# Tuning a minibinder against a MoaD family protein

The target is a MoaD family protein from Thermotogaceae.

Target sequence: MKIRFGNMVDNLVGIKEIEVCGRSLDEIFKNLSSSLKKNVNLLIDEKRESVYLVVENDGKFLKNWVIALHNGVNLLDIDRDALQDGELVIFVPVSGG

Starting binder sequence: GSYYYRDLLPDEGVEILERNNLEKYADPSITQATFLRAPGNVYHVFEKLDDSIRVLTFNEDTKKAFLEDLDTGEVIELPQ

The predicted pose of the binder on its target:
């Protein structure tokens, strides 16, 4: 899985893009965290239909609402149990005001 | 913002661009485009051309539009 971090998210994570192995989101983010030596996870709130990027910084966890697109499709709208390889883009959209 | 983003059908996305005179900032005929609706009347057009990614954000209530380059982080407000 190629992971790209856009907008201010790349500054928070410390990289713009990385290739990571994994057959599930949990495995991908576990391997990402190991590669970065920093806890980086997704929190998916099905009830609020929201995705959050959770990043450990200085012993604190910073939770940021994000858009996550897998191969151009909203991560909330895919079968995450049958995750295909490709590209995951994670960013914070401009608020519009 | 913490609520559902929905993919729009391509025809719905193009209609939103045209009725707001934004078609010149996104061209789904030559790019991979994903149209998203945020809560309220806010729209995002995620547009990928090769490895370049741009996001157009438009609030139909305020008529404010922004174009962001996700590679550089540069954001410009578009004239309306």

All structures and binding effects described here are computed estimates that only experiments could confirm.

## 1. S29D and V42H

With the starting binder as the template, S29D plus V42H is predicted to be damaging. Neither loop residue S29 nor V42 in strand 2 touches the target steadily, and the mutant cannot be placed reliably, so contacts do not explain the loss. The template stays until a mutant improves on it.

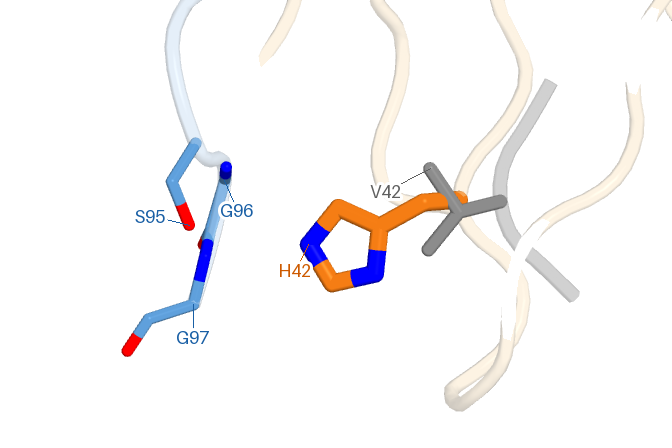
V42H near target S95, G96 and G97, with the old side chain gray, the new one orange and target residues blue. Each close-up shows one of several predicted models, with close polar atoms joined by dashes; the discussion ignores those that don't recur across predictions.

## 2. T57V, F66S and L70N

Together, T57V, F66S and L70N are predicted to be severely damaging. In the template, T57 and F66 rest against target V94, F66 also meets target G96, and L70 covers target F91. The mutant has no dependable binding mode, plausibly because polar serine and asparagine replace side chains suited to this nonpolar surface.

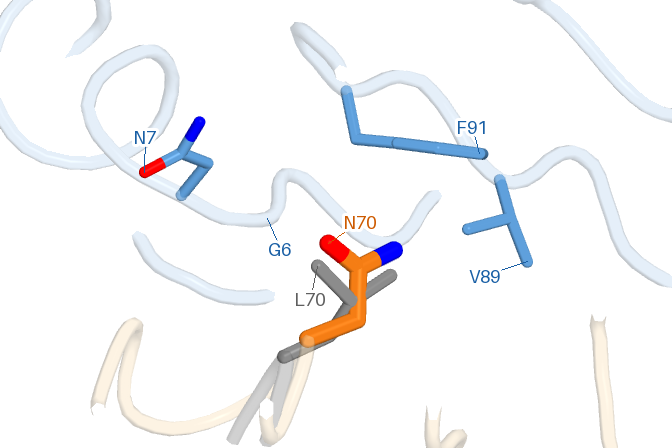
L70N overlaid on the template pose, near target G6, N7, V89 and F91.

## 3. Y3E, R6A and D7H

The mutant carrying Y3E, R6A and D7H is predicted to be damaging. In this binder loop, Y3 only grazes the target, R6 forms salt bridges with target E49 and D77, and D7 lies near that same D77. The mutant's placement is uncertain, but losing arginine may outweigh any relief of charge repulsion.

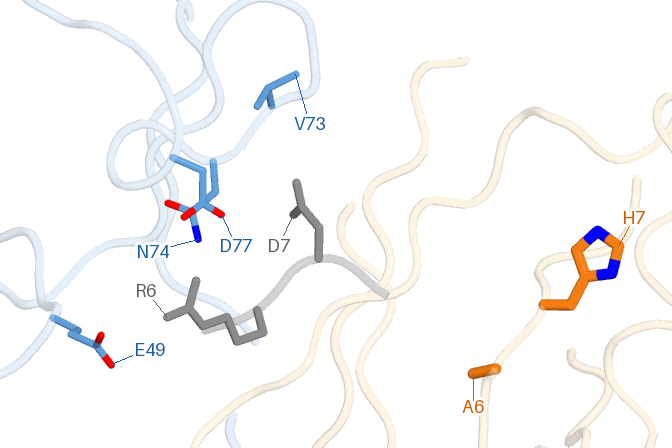
D7H and R6A overlaid on the template pose, near target E49, N74 and D77.

## 4. R6M and D71P

Pairing R6M with D71P is predicted to be highly damaging. Methionine cannot keep the salt bridges of binder R6. Loop residue D71 pairs with target R4 and has a backbone hydrogen bond to target K16, whereas proline lacks a charge and constrains the backbone. No reliable complex emerges to show which change matters more.

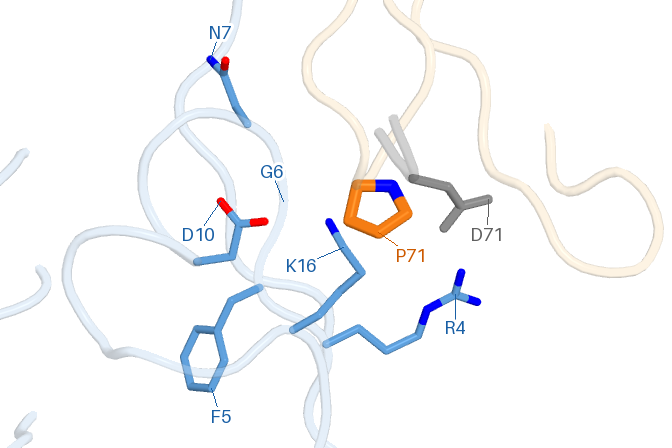
D71P overlaid on the template pose, near target R4, N7 and K16.

## 5. Y5E, D7E and T57K

A strongly damaging effect is predicted for Y5E, D7E and T57K. The template's Y5 lies against target W65 and I67, and its T57 against target V94. Charged replacements probably suit these nonpolar neighbors poorly, while D7E retains a charge that could repel target D77. The new contacts cannot be assigned.

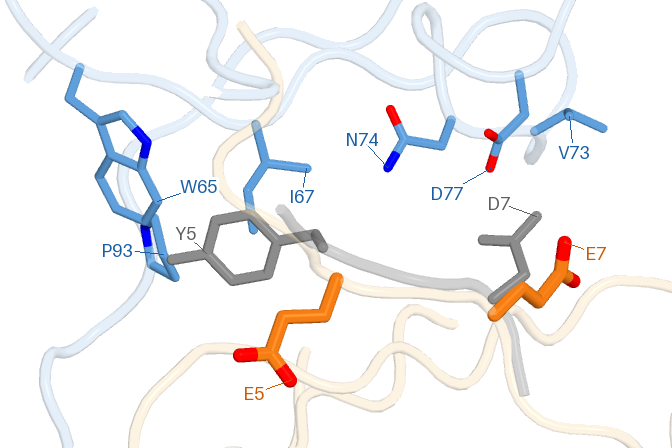
Y5E and D7E overlaid on the template pose, near target W65, I67, N74 and D77.

## 6. F46I, K48M and D71L

Combining F46I, K48M and D71L is predicted to be very damaging. It removes a strand 2 ring that contacts target L69, V89 and F91, plus the salt bridges from K48 to target E87 and from D71 to target R4. The mutant docks unconvincingly, suggesting that hydrophobic side chains do not compensate for lost charge pairing.

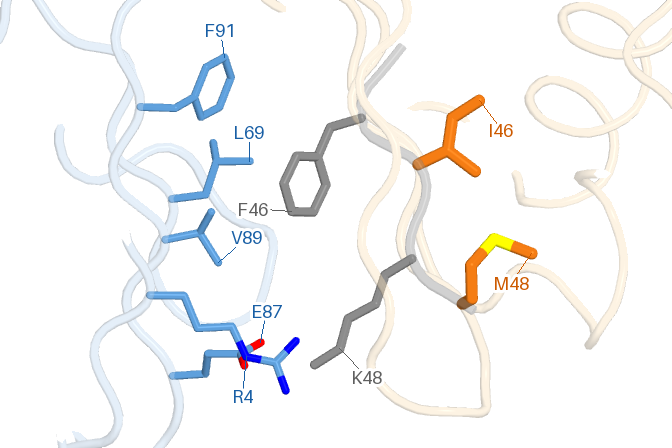
F46I and K48M near target R4, L69, E87, V89 and F91.

## 7. R6H, F46Y and F66H

R6H, F46Y and F66H are predicted to be severely damaging as a set. Mostly neutral histidine is a weak stand-in for arginine beside target E49 and D77. The other substitutions add polarity to rings that face target F91 and V94, respectively. Any of these could contribute, as the mutant's position is unresolved.

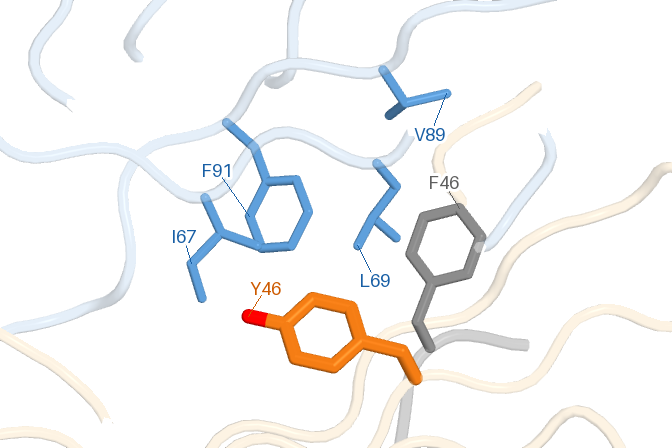
F46Y near target I67, L69, V89 and F91.

## 8. Y5F, L36F and K48R

The substitutions Y5F, L36F and K48R are predicted to be damaging. Binder Y5 and L36 both touch target I67, while binder K48 pairs with target E87 close to target R4. Each replacement keeps broadly similar chemistry, so shape may be the problem, though there is no trustworthy complex to check.

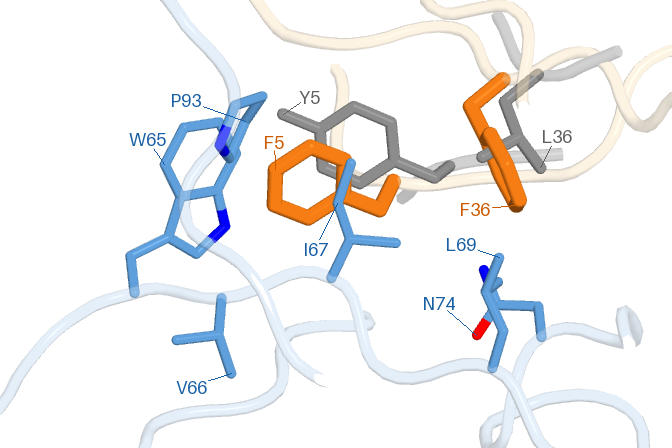
Y5F and L36F near target W65, I67, L69 and N74.

## 9. D51E and F66I

For D51E with F66I, the predicted effect is highly damaging. D51 in strand 3 has a backbone hydrogen bond to target R4, and F66 in strand 4 spans target V94 and G96. Branched isoleucine may cover that stretch less well than a flat ring, but the mutant's placement is uncertain and the longer glutamate could also contribute.

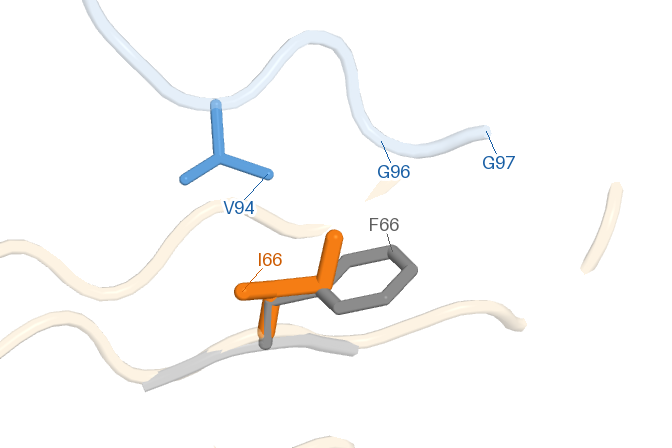
F66I overlaid on the template pose, near target V94, G96 and G97.

## 10. E47R and E68Q

Together, E47R and E68Q are predicted to be strongly advantageous. In strand 2, E47 has no stable partner, whereas R47 forms a salt bridge with target E87 despite the nearby positive charge of target R4. In strand 4, Q68 stays against target V94 and adds hydrogen bonds to the backbone of target V92 and V94. Unlike glutamate, glutamine can donate a hydrogen bond to a backbone carbonyl.

The binder also shifts, bringing its Y43 onto target I67 and P93 and its T34 onto target L69, while its H44 leaves target P93. Neither substitution can be credited alone. This mutant becomes the template.

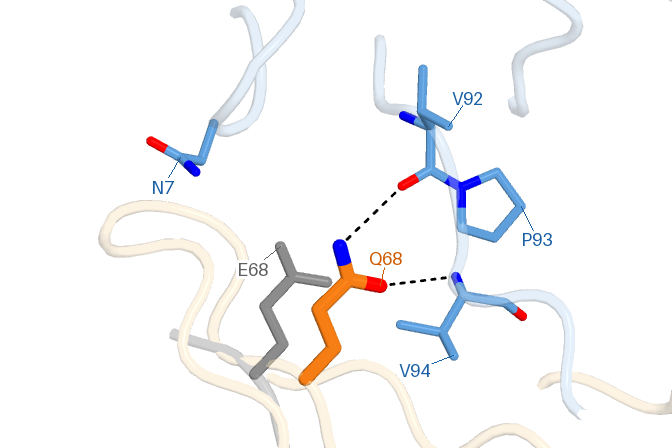
E68Q near target N7, V92, P93 and V94.

## 11. I53H, N59A and D71P

On the new template, I53H, N59A and D71P are predicted to be very damaging. In strand 3, I53 sits against target R4 and V89, and N59 against target G96. The mutant cannot be positioned reliably. As in mutant 4, proline removes an acidic partner of target R4, a possible shared cause.

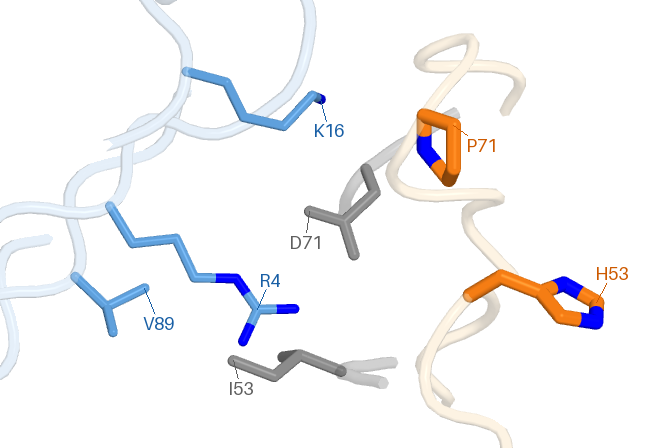
D71P and I53H overlaid on the template pose, near target R4, K16 and V89.

## 12. S2P, Y3F and P39R

The mutant carrying S2P, Y3F and P39R is predicted to be highly advantageous. Loop residue P39 makes no lasting contact, but R39 hydrogen bonds to target S50 and Y52 and lies against target W65. Arginine's reach and flat, hydrogen-donating tip suit such a polar and aromatic patch. Nearby, binder N41 gains a hydrogen bond to target S95, and binder Y43 to the backbone of target V94.

S2P gives up a hydrogen bond to target D77, and position 3 has no steady partner either way. P39R is thus the likeliest contributor, though it is not tested alone. All three substitutions enter the template.

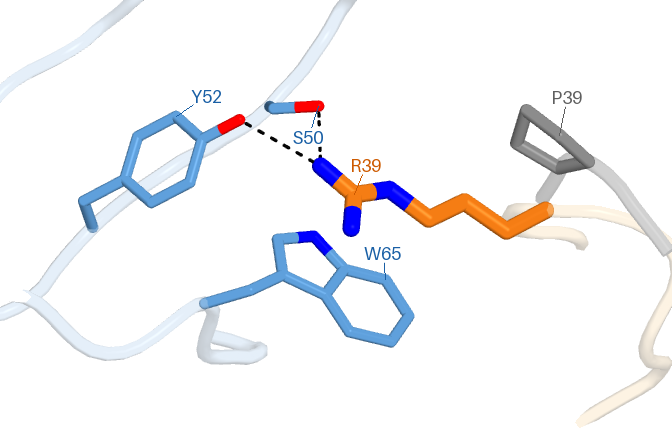
P39R near target S50, Y52 and W65.

## 13. S52D and V55I

Making S52D and V55I in strand 3 is predicted to be severely damaging. Position 52 loses its marginal contact with target R4, and position 55 moves from target F91 to V94. As the binder shifts, its D51 loses a salt bridge to target R4 and its T57 a hydrogen bond to the target V94 backbone. There may be little room for isoleucine's extra carbon.

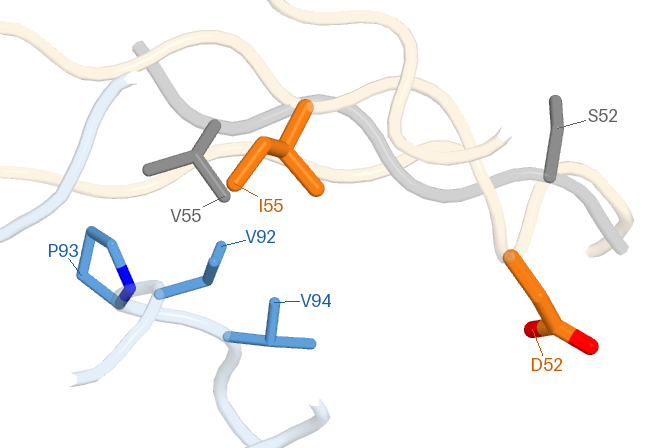
V55I and S52D, with the template overlaid on the new pose and target V92, P93 and V94 drawn.

## 14. T34L and G73Y

A damaging effect is predicted for T34L with G73Y. In strand 5, Y73 gains contact with target G6, N7 and D10, hydrogen bonding to the last. However, L34 in strand 1 loses threonine's hydrogen bond to the target G72 backbone, binder L70 loses its backbone pairing with target N7, and binder V45 leaves target F91. These losses apparently outweigh the added surface.

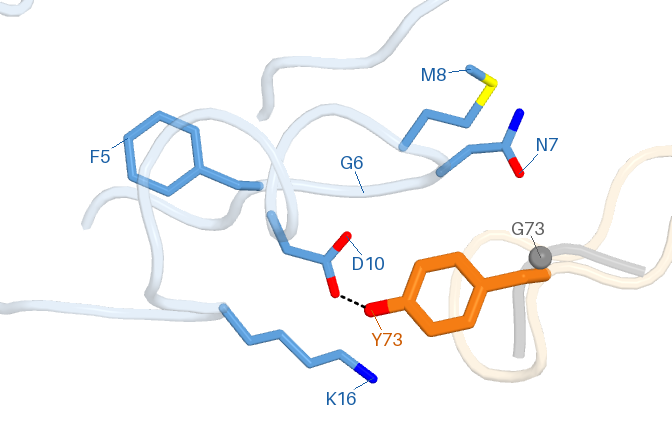
G73Y near target G6, N7 and D10.

## 15. Q68M and D71Y

Q68M plus D71Y is predicted to be strongly damaging. Methionine cannot reproduce glutamine's hydrogen bond to the target V92 backbone, and tyrosine has no charge to pair with target R4. No credible binding mode is found, consistent with a need for polar partners at one or both sites.

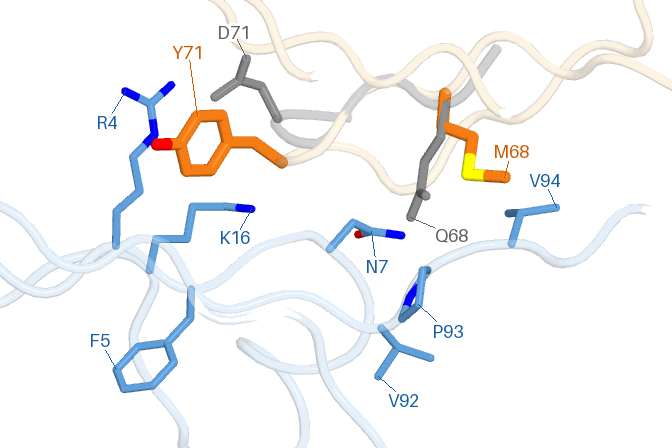
Q68M and D71Y overlaid on the template pose, near target R4, K16, V92 and V94.

## 16. R39P, R47Q and Q68E

Combining R39P, R47Q and Q68E is predicted to be very damaging. P39 releases target S50, Y52 and W65, and Q47 loses the salt bridge to target E87. E68 still touches target V94 but no longer bonds to the target V92 backbone, and the binder shifts. This partial reversal supports the value of the earlier gains as a group.

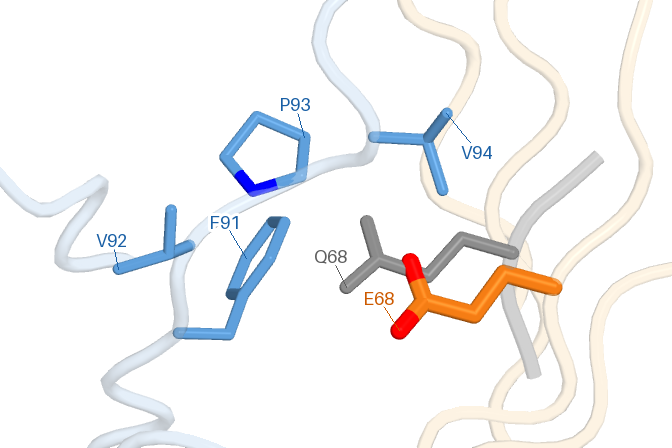
Q68E near target F91, V92, P93 and V94.

## 17. Y43R and F66L

For Y43R with F66L, the predicted effect is severely damaging. Y43 in strand 2 covers target I67 and P93 and bonds to the target V94 backbone, whereas arginine only skims the surface. L66 keeps target V94 but misses G96. Although binder R6 regains salt bridges, binder R39 loses its hydrogen bonds. One or both rings probably help seat the sheet.

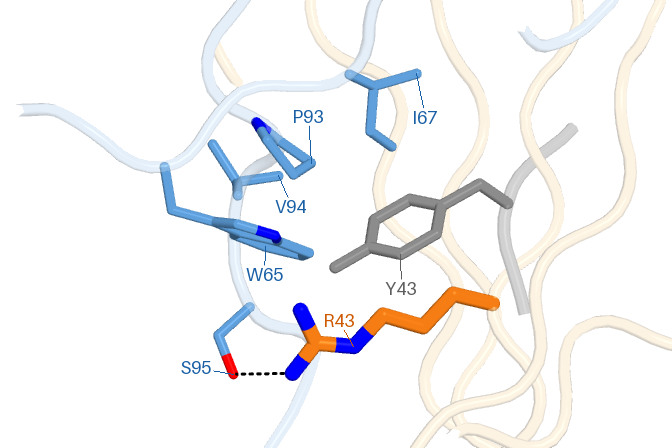
Y43R near target I67, P93, V94 and S95.

## 18. R39G, R47F and T57V

R39G, R47F and T57V are predicted to be highly damaging together. They remove the arginines that engage target S50, Y52, W65 and E87. Valine matches threonine's shape but lacks a hydroxyl to bond with the target V94 backbone. With the mutant's placement unresolved, lost polar contacts are a likely explanation.

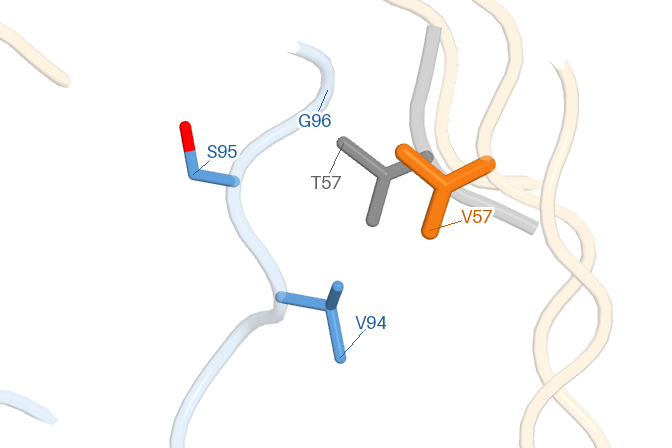
T57V near target V94, S95 and G96.

## 19. Q32F and T72D

Pairing Q32F with T72D is predicted to be strongly damaging. Both original residues only brush the target. F32 in strand 1 now rests on target G72, while loop residue D72 has no steady partner. Elsewhere, binder Y4 and Y5 gain contacts, but binder T57 and Q68 lose their hydrogen bonds to the backbone of target V94 and V92. These indirect losses may explain more than the local changes do.

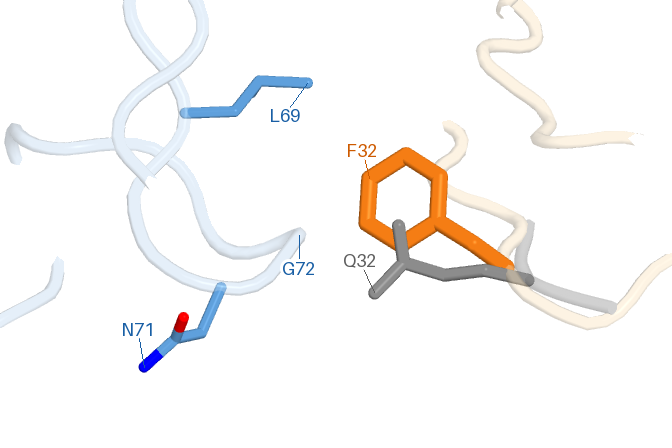
Q32F near target L69, N71 and G72.

## What the target wants from a binder

The best design is mutant 12, which carries S2P, Y3F, P39R, E47R and E68Q. It has a confidently modelled interface and is predicted to bind far better than the starting binder.

Final sequence: GPFYYRDLLPDEGVEILERNNLEKYADPSITQATFLRARGNVYHVFRKLDDSIRVLTFNEDTKKAFLQDLDTGEVIELPQ

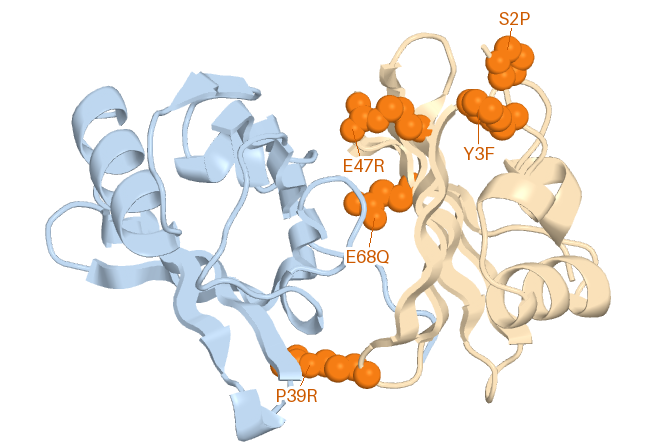
The final complex, with the target pale blue, the binder pale orange and side chains that differ from the start as orange spheres.

The predictions favor a binder sheet that covers the target's nonpolar surface. Aliphatic L36, V45, I53, V55 and L70 meet target I67, L69, V89 and F91. Aromatic Y43 covers target I67 and P93, and F66 covers target V94 and G96. Neutral polar side chains bond to the target's backbone: T34 to target G72, and N41, Y43, T57, T62 and Q68 along target V92 to G96.

Around this core, the favored binder residues are arginine at 39 for target S50, Y52 and W65, arginine at 47 for target E87, and aspartates at 51 and 71 for target R4.

The predictions disfavor removing these charges, replacing the rings at 43 and 66, enlarging V55, or adding peripheral bulk at the expense of hydrogen bonds to the target's backbone. Because every mutant combines substitutions, each single-position preference remains an inference.